User: The target is Cupin from Francisella adeliensis.

Target sequence: MASNTIQNKSQEKIFDINPENSDEEVFKELYASKNVTIEKILSYGQTTPSNEPYIQDHDEWVLIVEGSAKLKLDDKEYSLTKGESLFVPKNVKHWVTYTENPTIWLAVHIKD

Starting nanobody, numbered sequentially along the chain: EVQLVESGGGLVQAGGSLRLSCVASGIDISKYRQAWYRQPPGNERDWVATIRGRSLSYADSVKGRFTVSRDNAKNTLYLQMNSLEPEDTATYYCWDRKHKIWGQGTLVTVSS

Structure prediction before any mutation:
């Protein structure tokens, strides 16, 4: 008797949002493997403090599913609206400088 | 009841390593950003590192030596501290920004 143990995470509706005006972003892991993590991010106007830039040793690709946002990569700022994506290379400082309330992101994290 | 409990502090010689743990109860830390802070003797609390989903941010003074991580199954935040210096001596706290909750702290002493 063979048991197939492939399990998907619970089916997340990508367009579902939590109540608006949340005071913090909400994260939901959609998929994880050794080298790849996919997560849904809900932002409600939050930004990255200017003195606390993110920098990580893995590549990231982000997609705006709903709403809009701005990201600064080193000295260049990118404005993204629904359907637009951005590649965030490893070891590059980045900030989220603006999010619309609400904004839904899909983020793919790729580690060698 | 929301609680954060740090552990893993102690006395270590310069150049050594320690791993701190912050066990959370009453909240799901995978849903929100988490941070480590430290308070050197006689000084204010200083930001050390933030984990926001899969994105990481580090203070310049610890970059390359410290690594923040999370084990969602254990609801536990970690801080791996390598190449410790006497200037790293402090009480280390985890911080949950969503609930505005500090842990009780764990003391790290680095001898020269």
């Amino acid at each position: 008797m063979a048991s197939n143990t492939i399990q998907n995470k619970s089916q997340e509706k990508i367009f579902d949002i939590n109540p608006e005006n949340s005071d913090e972003e909400v994260f939901k892991e959609l998929y994880a493997s050794k080298n790849v993590t996919i997560e849904k991010i809900l932002s409600y106007g939050q930004t990255t403090p200017s003195n606390e830039p993110y920098i990580q040793d893995h590549d990231e690709w982000v997609l705006i599913v709903e709403g809009s946002a701005k990201l600064k990569l080193d000295d260049k700022e990118y404005s993204l609206t629904k359907g637009e994506s951005l590649f965030v290379p490893k070891n590059v400082k980045h900030w989220v400088t603006y999010t619309e309330n609400p904004t839904i992101w899909l983020a793919v994290h790729i580690k060698d | 009841e929301v609680q954060l409990v740090e552990s893993g502090g102690g006395l270590v010689q310069a150049g050594g390593s320690l791993r701190l743990s912050c066990v959370a109860s009453g909240i799901d830390i995978s849903k929100y950003r988490q941070a480590w802070y430290r308070q050197p003797p006689g000084n204010e609390r200083d930001w050390v590192a933030t984990i926001r989903g899969r994105s990481l941010s580090y203070a310049d003074s610890v970059k390359g030596r410290f690594t923040v991580s999370r084990d969602n199954a254990k609801n536990t935040l970690y801080l791996q501290m390598n190449s410790l210096e006497p200037e790293d001596t402090a009480t280390y706290y985890c911080w949950d920004r969503k609930h505005k909750i500090w842990g009780q702290g764990t003391l790290v002493t680095v001898s020269s």

Advisor: All structures and binding effects here are predictions rather than measurements, so they may be mistaken.

User: Is the nanobody's T50E variant a stronger binder?

Advisor: No, it is predicted to be weaker. T50 in CDR2 only grazes target E52 and Y54. Glutamate puts a negative charge near that E52, and the two probably repel. The starting design remains the reference.

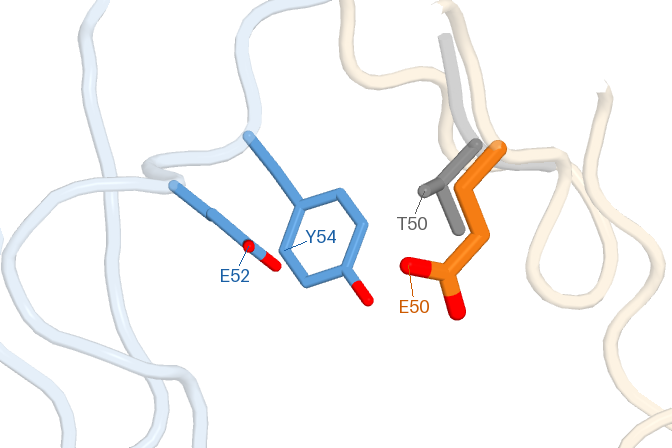
T50E beside target E52 and Y54, with the old side chain in gray, the new one in orange and target residues in blue. Each close-up shows one of several predicted models, with close polar atoms joined by dashes; the text counts only contacts that most of the models share.

User: Is G53Y likely to hurt the interaction?

Advisor: Yes, it is predicted to hurt badly. G53 in CDR2 sits just within reach of target F27 and E39. With tyrosine there, the nanobody cannot be placed reliably, perhaps because the site has no room for a ring.

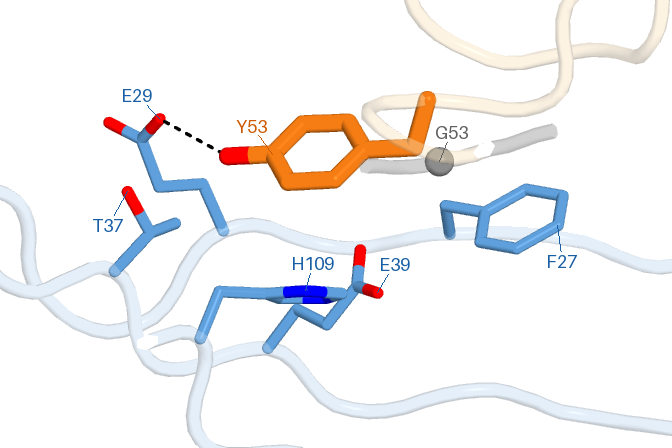
G53Y with target F27, E29, T37, E39 and H109.

User: What's the likely effect of R33N?

Advisor: A predicted loss in binding. R33 in CDR1 forms salt bridges with target E24 and E25, while asparagine merely brushes those residues and F27. It seems to give up the charge pairing without offering anything in return.

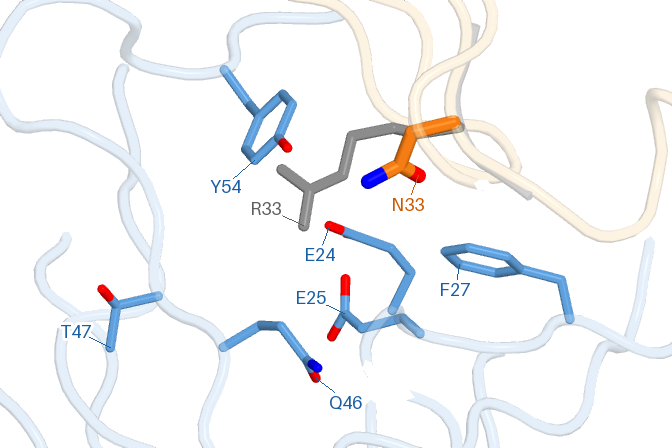
R33N with target residues including E24, E25 and F27.

User: How would you describe the impact of Y32V+R52K+L56Y?

Advisor: Strongly negative, by prediction. In the reference, Y32 in CDR1 skims target residues E24 through F27. In CDR2, R52 forms a salt bridge with target E25 and lies against F27 and Y54, while L56 pairs its backbone with that of target I55. The variant has no dependable modelled arrangement, and no single mutation can be blamed.

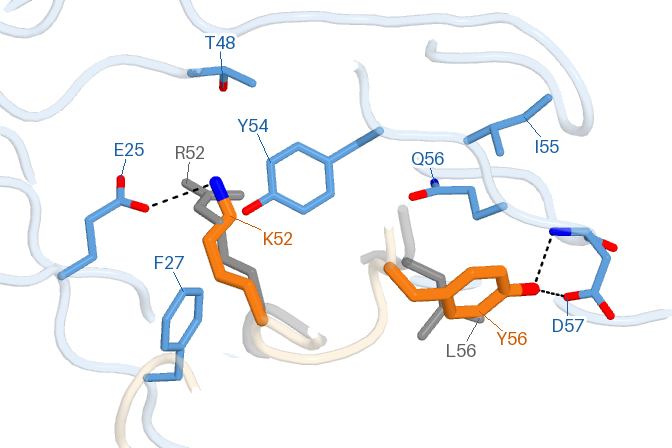
R52K and L56Y with target residues including E25, F27, Y54 and I55.

User: Does Y32R make a stronger binder?

Advisor: No, it is predicted to be far weaker, and its position on the target becomes uncertain. The tyrosine's faint contacts with target E24 through F27 don't explain so large a loss. The ring may help shape CDR1.

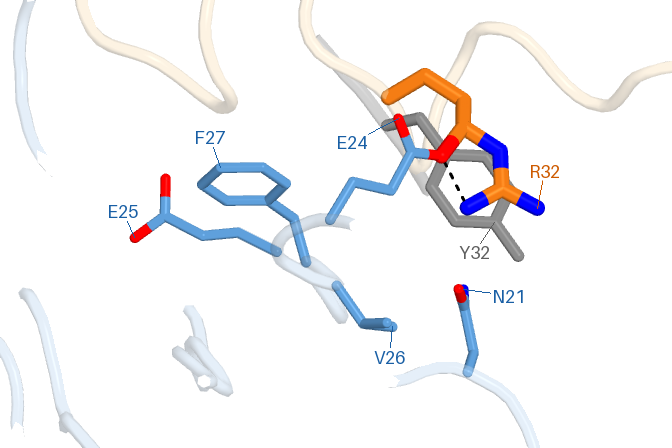
Y32R with target N21 and E24 through F27.

User: Would R33T hurt the interaction?

Advisor: No, it is predicted to help, and this design becomes the reference. The salt bridges to target E24 and E25 disappear, leaving only a light touch on F27, so the contacts don't explain the gain. Since asparagine loses the same bridges and fares worse, threonine's branched, partly nonpolar shape may be what matters.

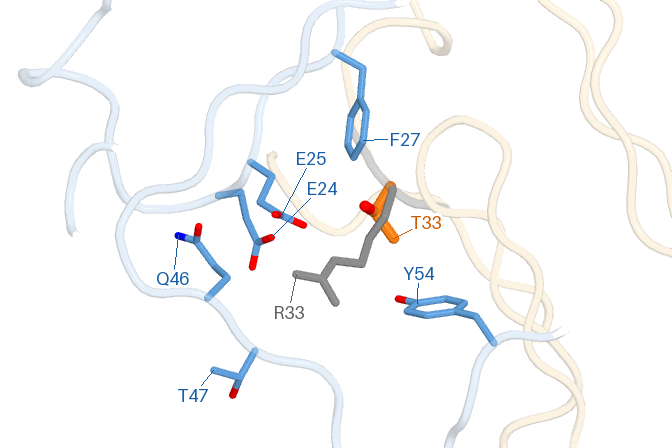
R33T with target residues including E24, E25 and F27.

User: What should I expect from G53W?

Advisor: A large predicted loss in binding. Glycine's slight contact with target F27 and E39 gives way to a complex that cannot be modelled with confidence. As with tyrosine, either bulk or the loss of glycine's backbone freedom could be responsible.

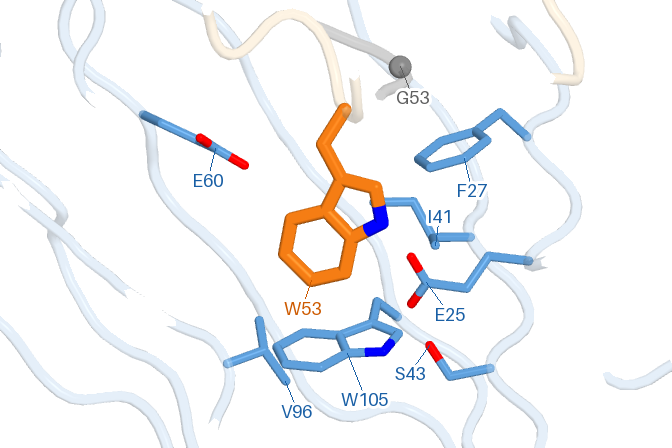
G53W with target residues including F27, I41 and W105.

User: What impact does L56S have on binding?

Advisor: A negligible one, by prediction, so the reference keeps leucine. The backbone hydrogen bond to target I55 persists, and serine adds a bond to that same backbone. Elsewhere, binder S55 gains a hydrogen bond to target Q56, while binder R54 loses its salt bridge to target E29. These shifts may cancel out.

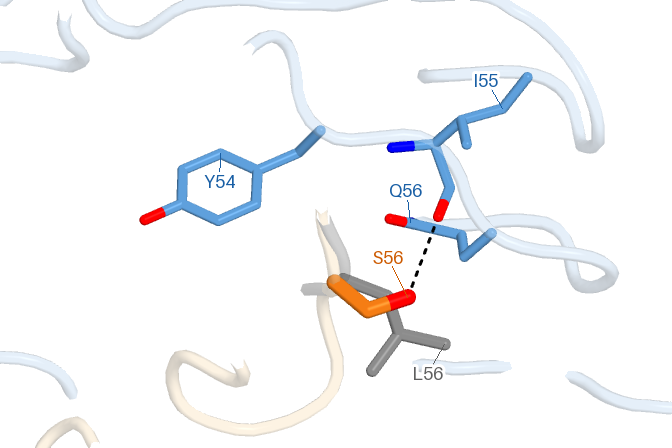
L56S with target Y54, I55 and Q56.

User: Is the S55D variant a stronger binder?

Advisor: Yes, it is predicted to be stronger, making R33T+S55D the reference. Serine at this CDR2 position rests against target Y54. Aspartate keeps that contact and also packs against and hydrogen-bonds to target Q56, which gains a bond from the binder's L56 backbone too. These polar links apparently outweigh the like charge of target E60 nearby.

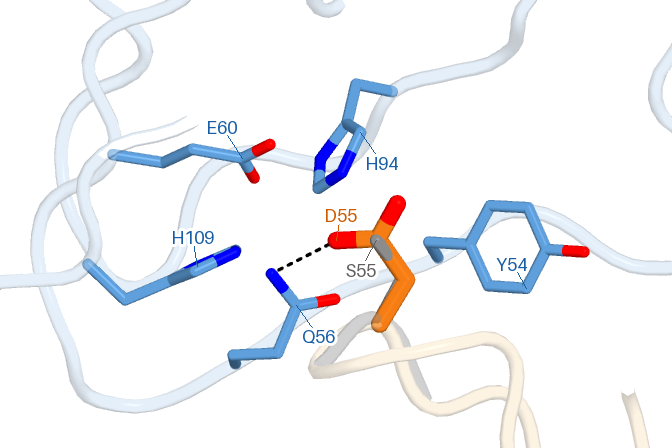
S55D with target Y54, Q56, E60, H94 and H109.

User: Is L56E likely to weaken the interaction?

Advisor: No, predicted binding stays about the same, and the reference is unchanged. Leucine and glutamate both lie against target Q56 and bond through their backbone to target I55 and Q56. Reliance on the main chain probably explains the tolerance.

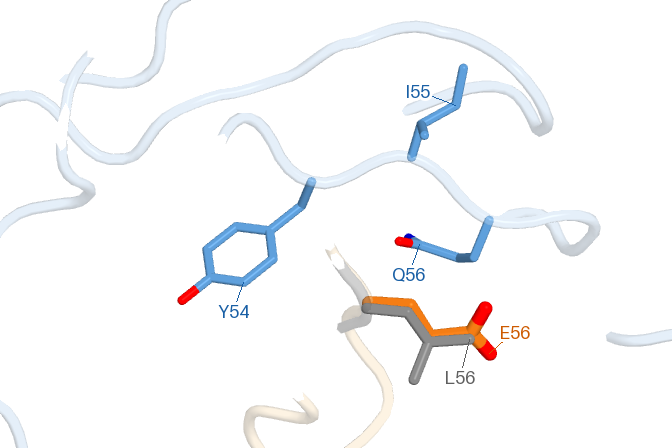
L56E with target Y54, I55 and Q56.

User: What's the likely effect of T33R+R54G+S57G?

Advisor: A predicted gain in binding, so this design, which retains S55D, becomes the reference. Restoring R33 replaces a faint contact with target F27 by a salt bridge to E24 and a hydrogen bond to the T47 backbone. In CDR2, R54 leans on target T37 and H109, whereas G54 bonds through its backbone to target E39 and H58. S57G trades packing against target Y54 for light contact with P53 through I55.

In the binder's framework, Y37 gains a hydrogen bond to target E52, and W47 gains contact with target N51 and P53, although binder L56 loses its backbone bond to target Q56. The glycines may let the nanobody settle closer, but the credit cannot be assigned to any one mutation.

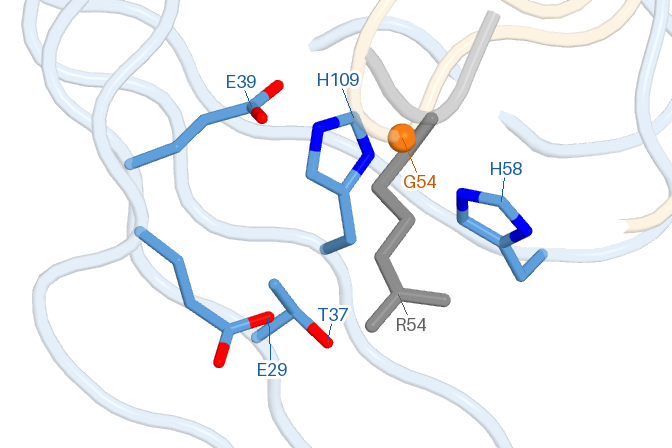
R54G with target E29, T37, E39, H58 and H109.

User: How would you describe the impact of R52K?

Advisor: Negative, according to the prediction. Lysine keeps the salt bridge to target E25 and the packing against F27 and Y54, while binder R33 loses its bond to target T47. Such similar contacts explain little, though arginine's flat guanidinium group may fit the aromatic rings better.

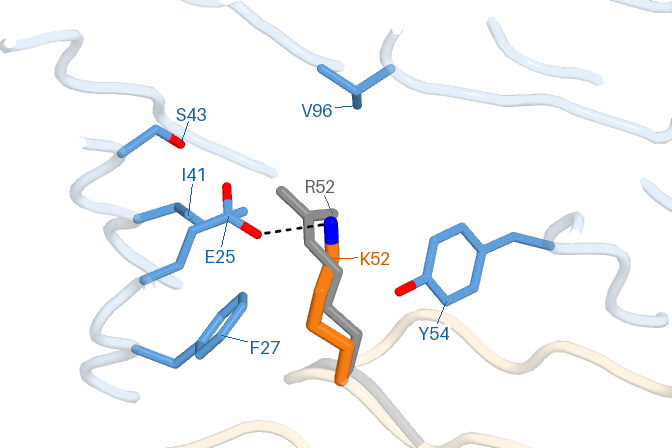
R52K with target residues including E25, F27 and Y54.

User: Does the R97H variant bind more strongly?

Advisor: No, it is predicted to bind about as well, and is not carried forward. R97 in CDR3 packs against target E24 and forms a salt bridge with it. Histidine keeps only the packing, suggesting that the bridge is dispensable. Meanwhile, binder R33 gains contact with target F27 and loses its bond to T47.

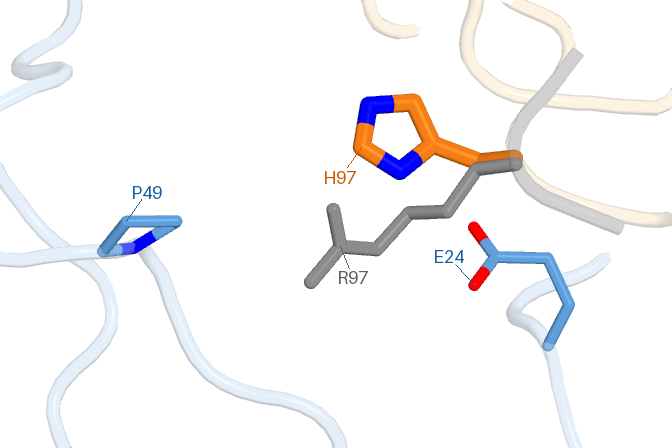
R97H with target E24 and P49.

User: Could K98R hurt the interaction?

Advisor: Probably not: predicted binding holds steady, and the reference keeps lysine. Either positive side chain at this CDR3 position pairs with target D23 and rests against E24. Arginine adds a hydrogen bond to target N21 without evident benefit.

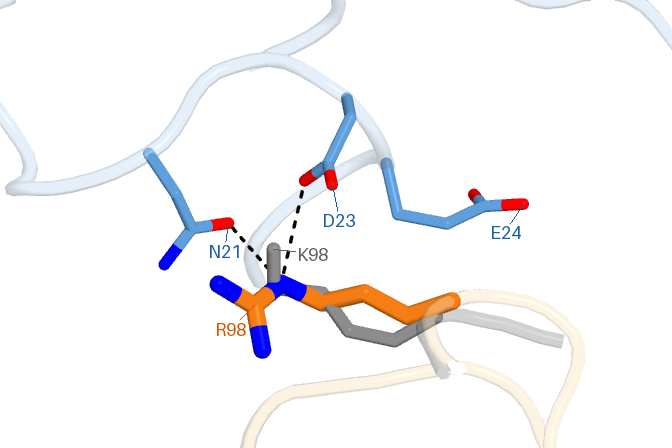
K98R with target N21, D23 and E24.

User: What is G53L+G57D+R97K likely to do?

Advisor: It is predicted to weaken binding sharply. In the reference, G53 grazes target F27 and E39, G57 grazes target P53 through I55, and R97 pairs with target E24. The variant's placement is too uncertain to assign new contacts. The earlier replacements of G53 make leucine a suspect, but its effect isn't isolated.

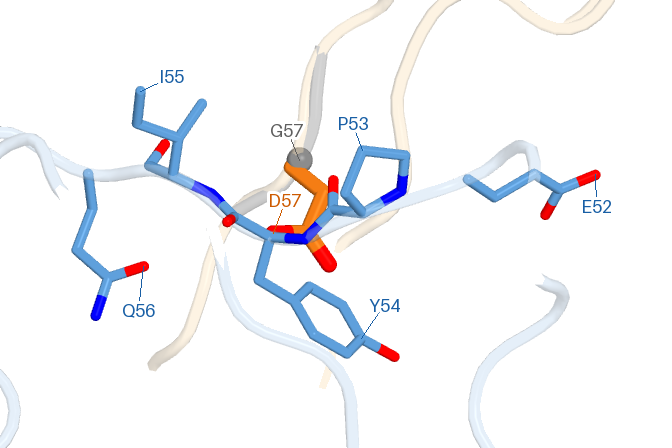
G57D, laid onto the earlier design's pose, with target E52 through Q56.

User: How does R33V affect binding?

Advisor: Negligibly, by prediction, so arginine stays. Valine gives up the links to target E24 and T47 and sits against F27 instead. Binder L56 regains its backbone bond to target Q56, while binder W47 loses contact with target N51 and binder R97 loses its bridge to target E24. As with threonine, a small branched side chain near F27 seems a workable alternative to charge.

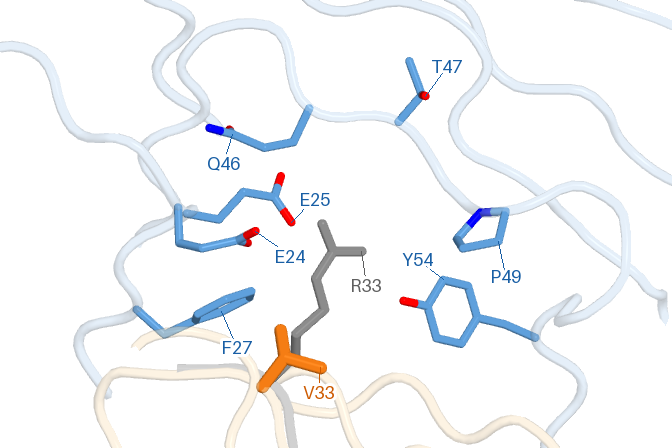
R33V with target residues including E24, F27 and T47.

User: Is R52Y+G54H+L56R a stronger binder?

Advisor: No, it is predicted to be much weaker. Y52 still meets target F27 and Y54, but a hydrogen bond and packing replace the salt bridge to E25. H54 keeps the backbone bond to target E39, loses the one to H58, and adds bonds to E29 and E39 and packing that extends to T37 and H109. R56 keeps its backbone pairing with target I55 but no longer rests on Q56.

Binder R33 gains links to target E25 and Y54, while binder D55 loses its bond to target Q56. The lost interactions may matter more than the added ones, though no mutation can be singled out.

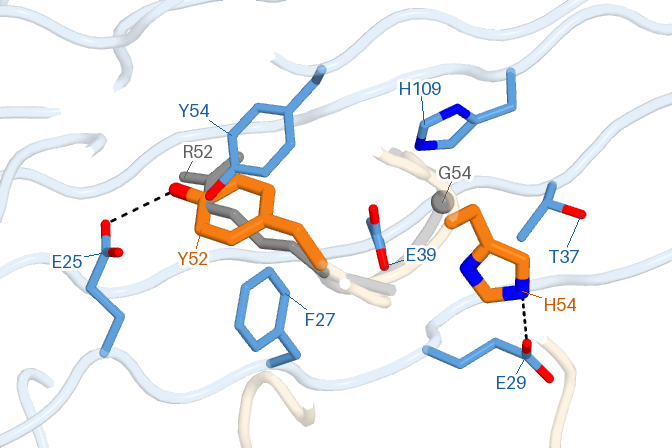
R52Y and G54H with target residues including E25, F27, E29 and E39.

User: Is K31R+Y32L+G57N likely to hurt the interaction?

Advisor: Yes, a severe loss is predicted. In the reference, K31 pairs backbones with target F27, Y32 hydrogen-bonds to target N21, and G57 lies lightly against target P53 through I55. No reliable complex emerges for the variant. Losing Y32 fits the earlier results at that position, but the other mutations could contribute.

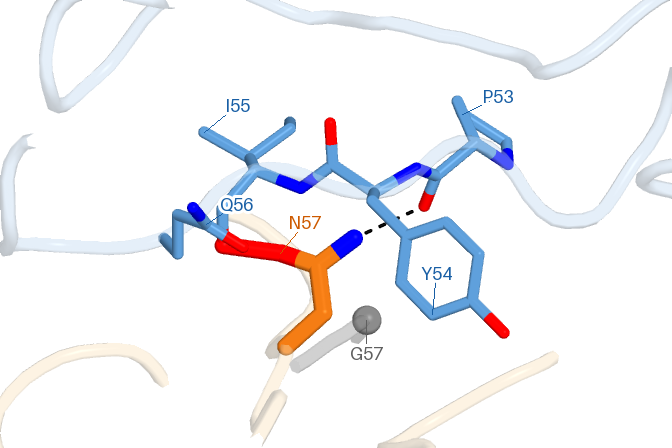
G57N with target P53, Y54, I55 and Q56.

User: Which design is best overall, and what does this target want from a binder?

Advisor: The best is R54G+S55D+S57G, with position 33 back at its original arginine. It is predicted to bind far better than the start, and its interface is modelled with confidence.

Final sequence: EVQLVESGGGLVQAGGSLRLSCVASGIDISKYRQAWYRQPPGNERDWVATIRGGDLGYADSVKGRFTVSRDNAKNTLYLQMNSLEPEDTATYYCWDRKHKIWGQGTLVTVSS

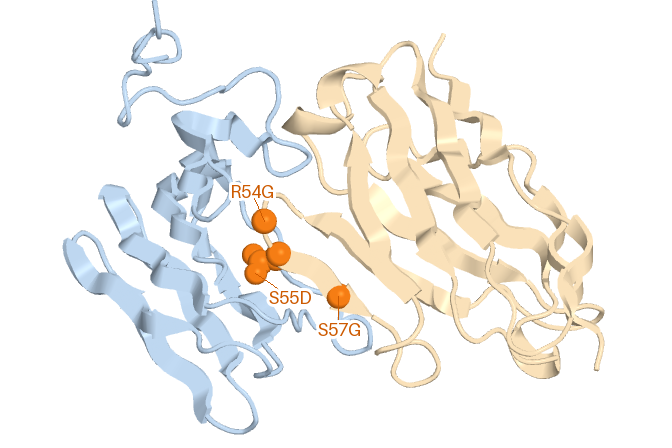
The final complex, with the target in pale blue, the binder in pale orange and side chains that differ from the start as orange spheres.

The predictions favor a compact CDR2 fitted against target F27 and Y54 through Q56. They prefer arginine at binder position 52, where it pairs with target E25 and lies against the aromatic rings, and aspartate at 55, which hydrogen-bonds to target Q56 and H94. Glycine is favored at 53, and also at 54 and 57, although those two are supported only as part of a combined change.

Backbone bonds from binder K31, G54 and L56 reach target F27, E39, H58 and I55, and position 56 tolerates serine or glutamate. The framework takes part as well: Y37 and W47 meet the target's N51 to P53 stretch, D60 pairs with target K93, and K63 rests against target I55.

Binder R33, R97 and K98 face the target's acidic D23 and E24, but not every salt bridge appears necessary. Position 33 also accepts threonine or valine, 97 accepts histidine, and 98 does about equally well with lysine or arginine. The predictions argue against bulky residues at 53, replacing Y32, glutamate at 50, asparagine at 33 and even the conservative change to lysine at 52.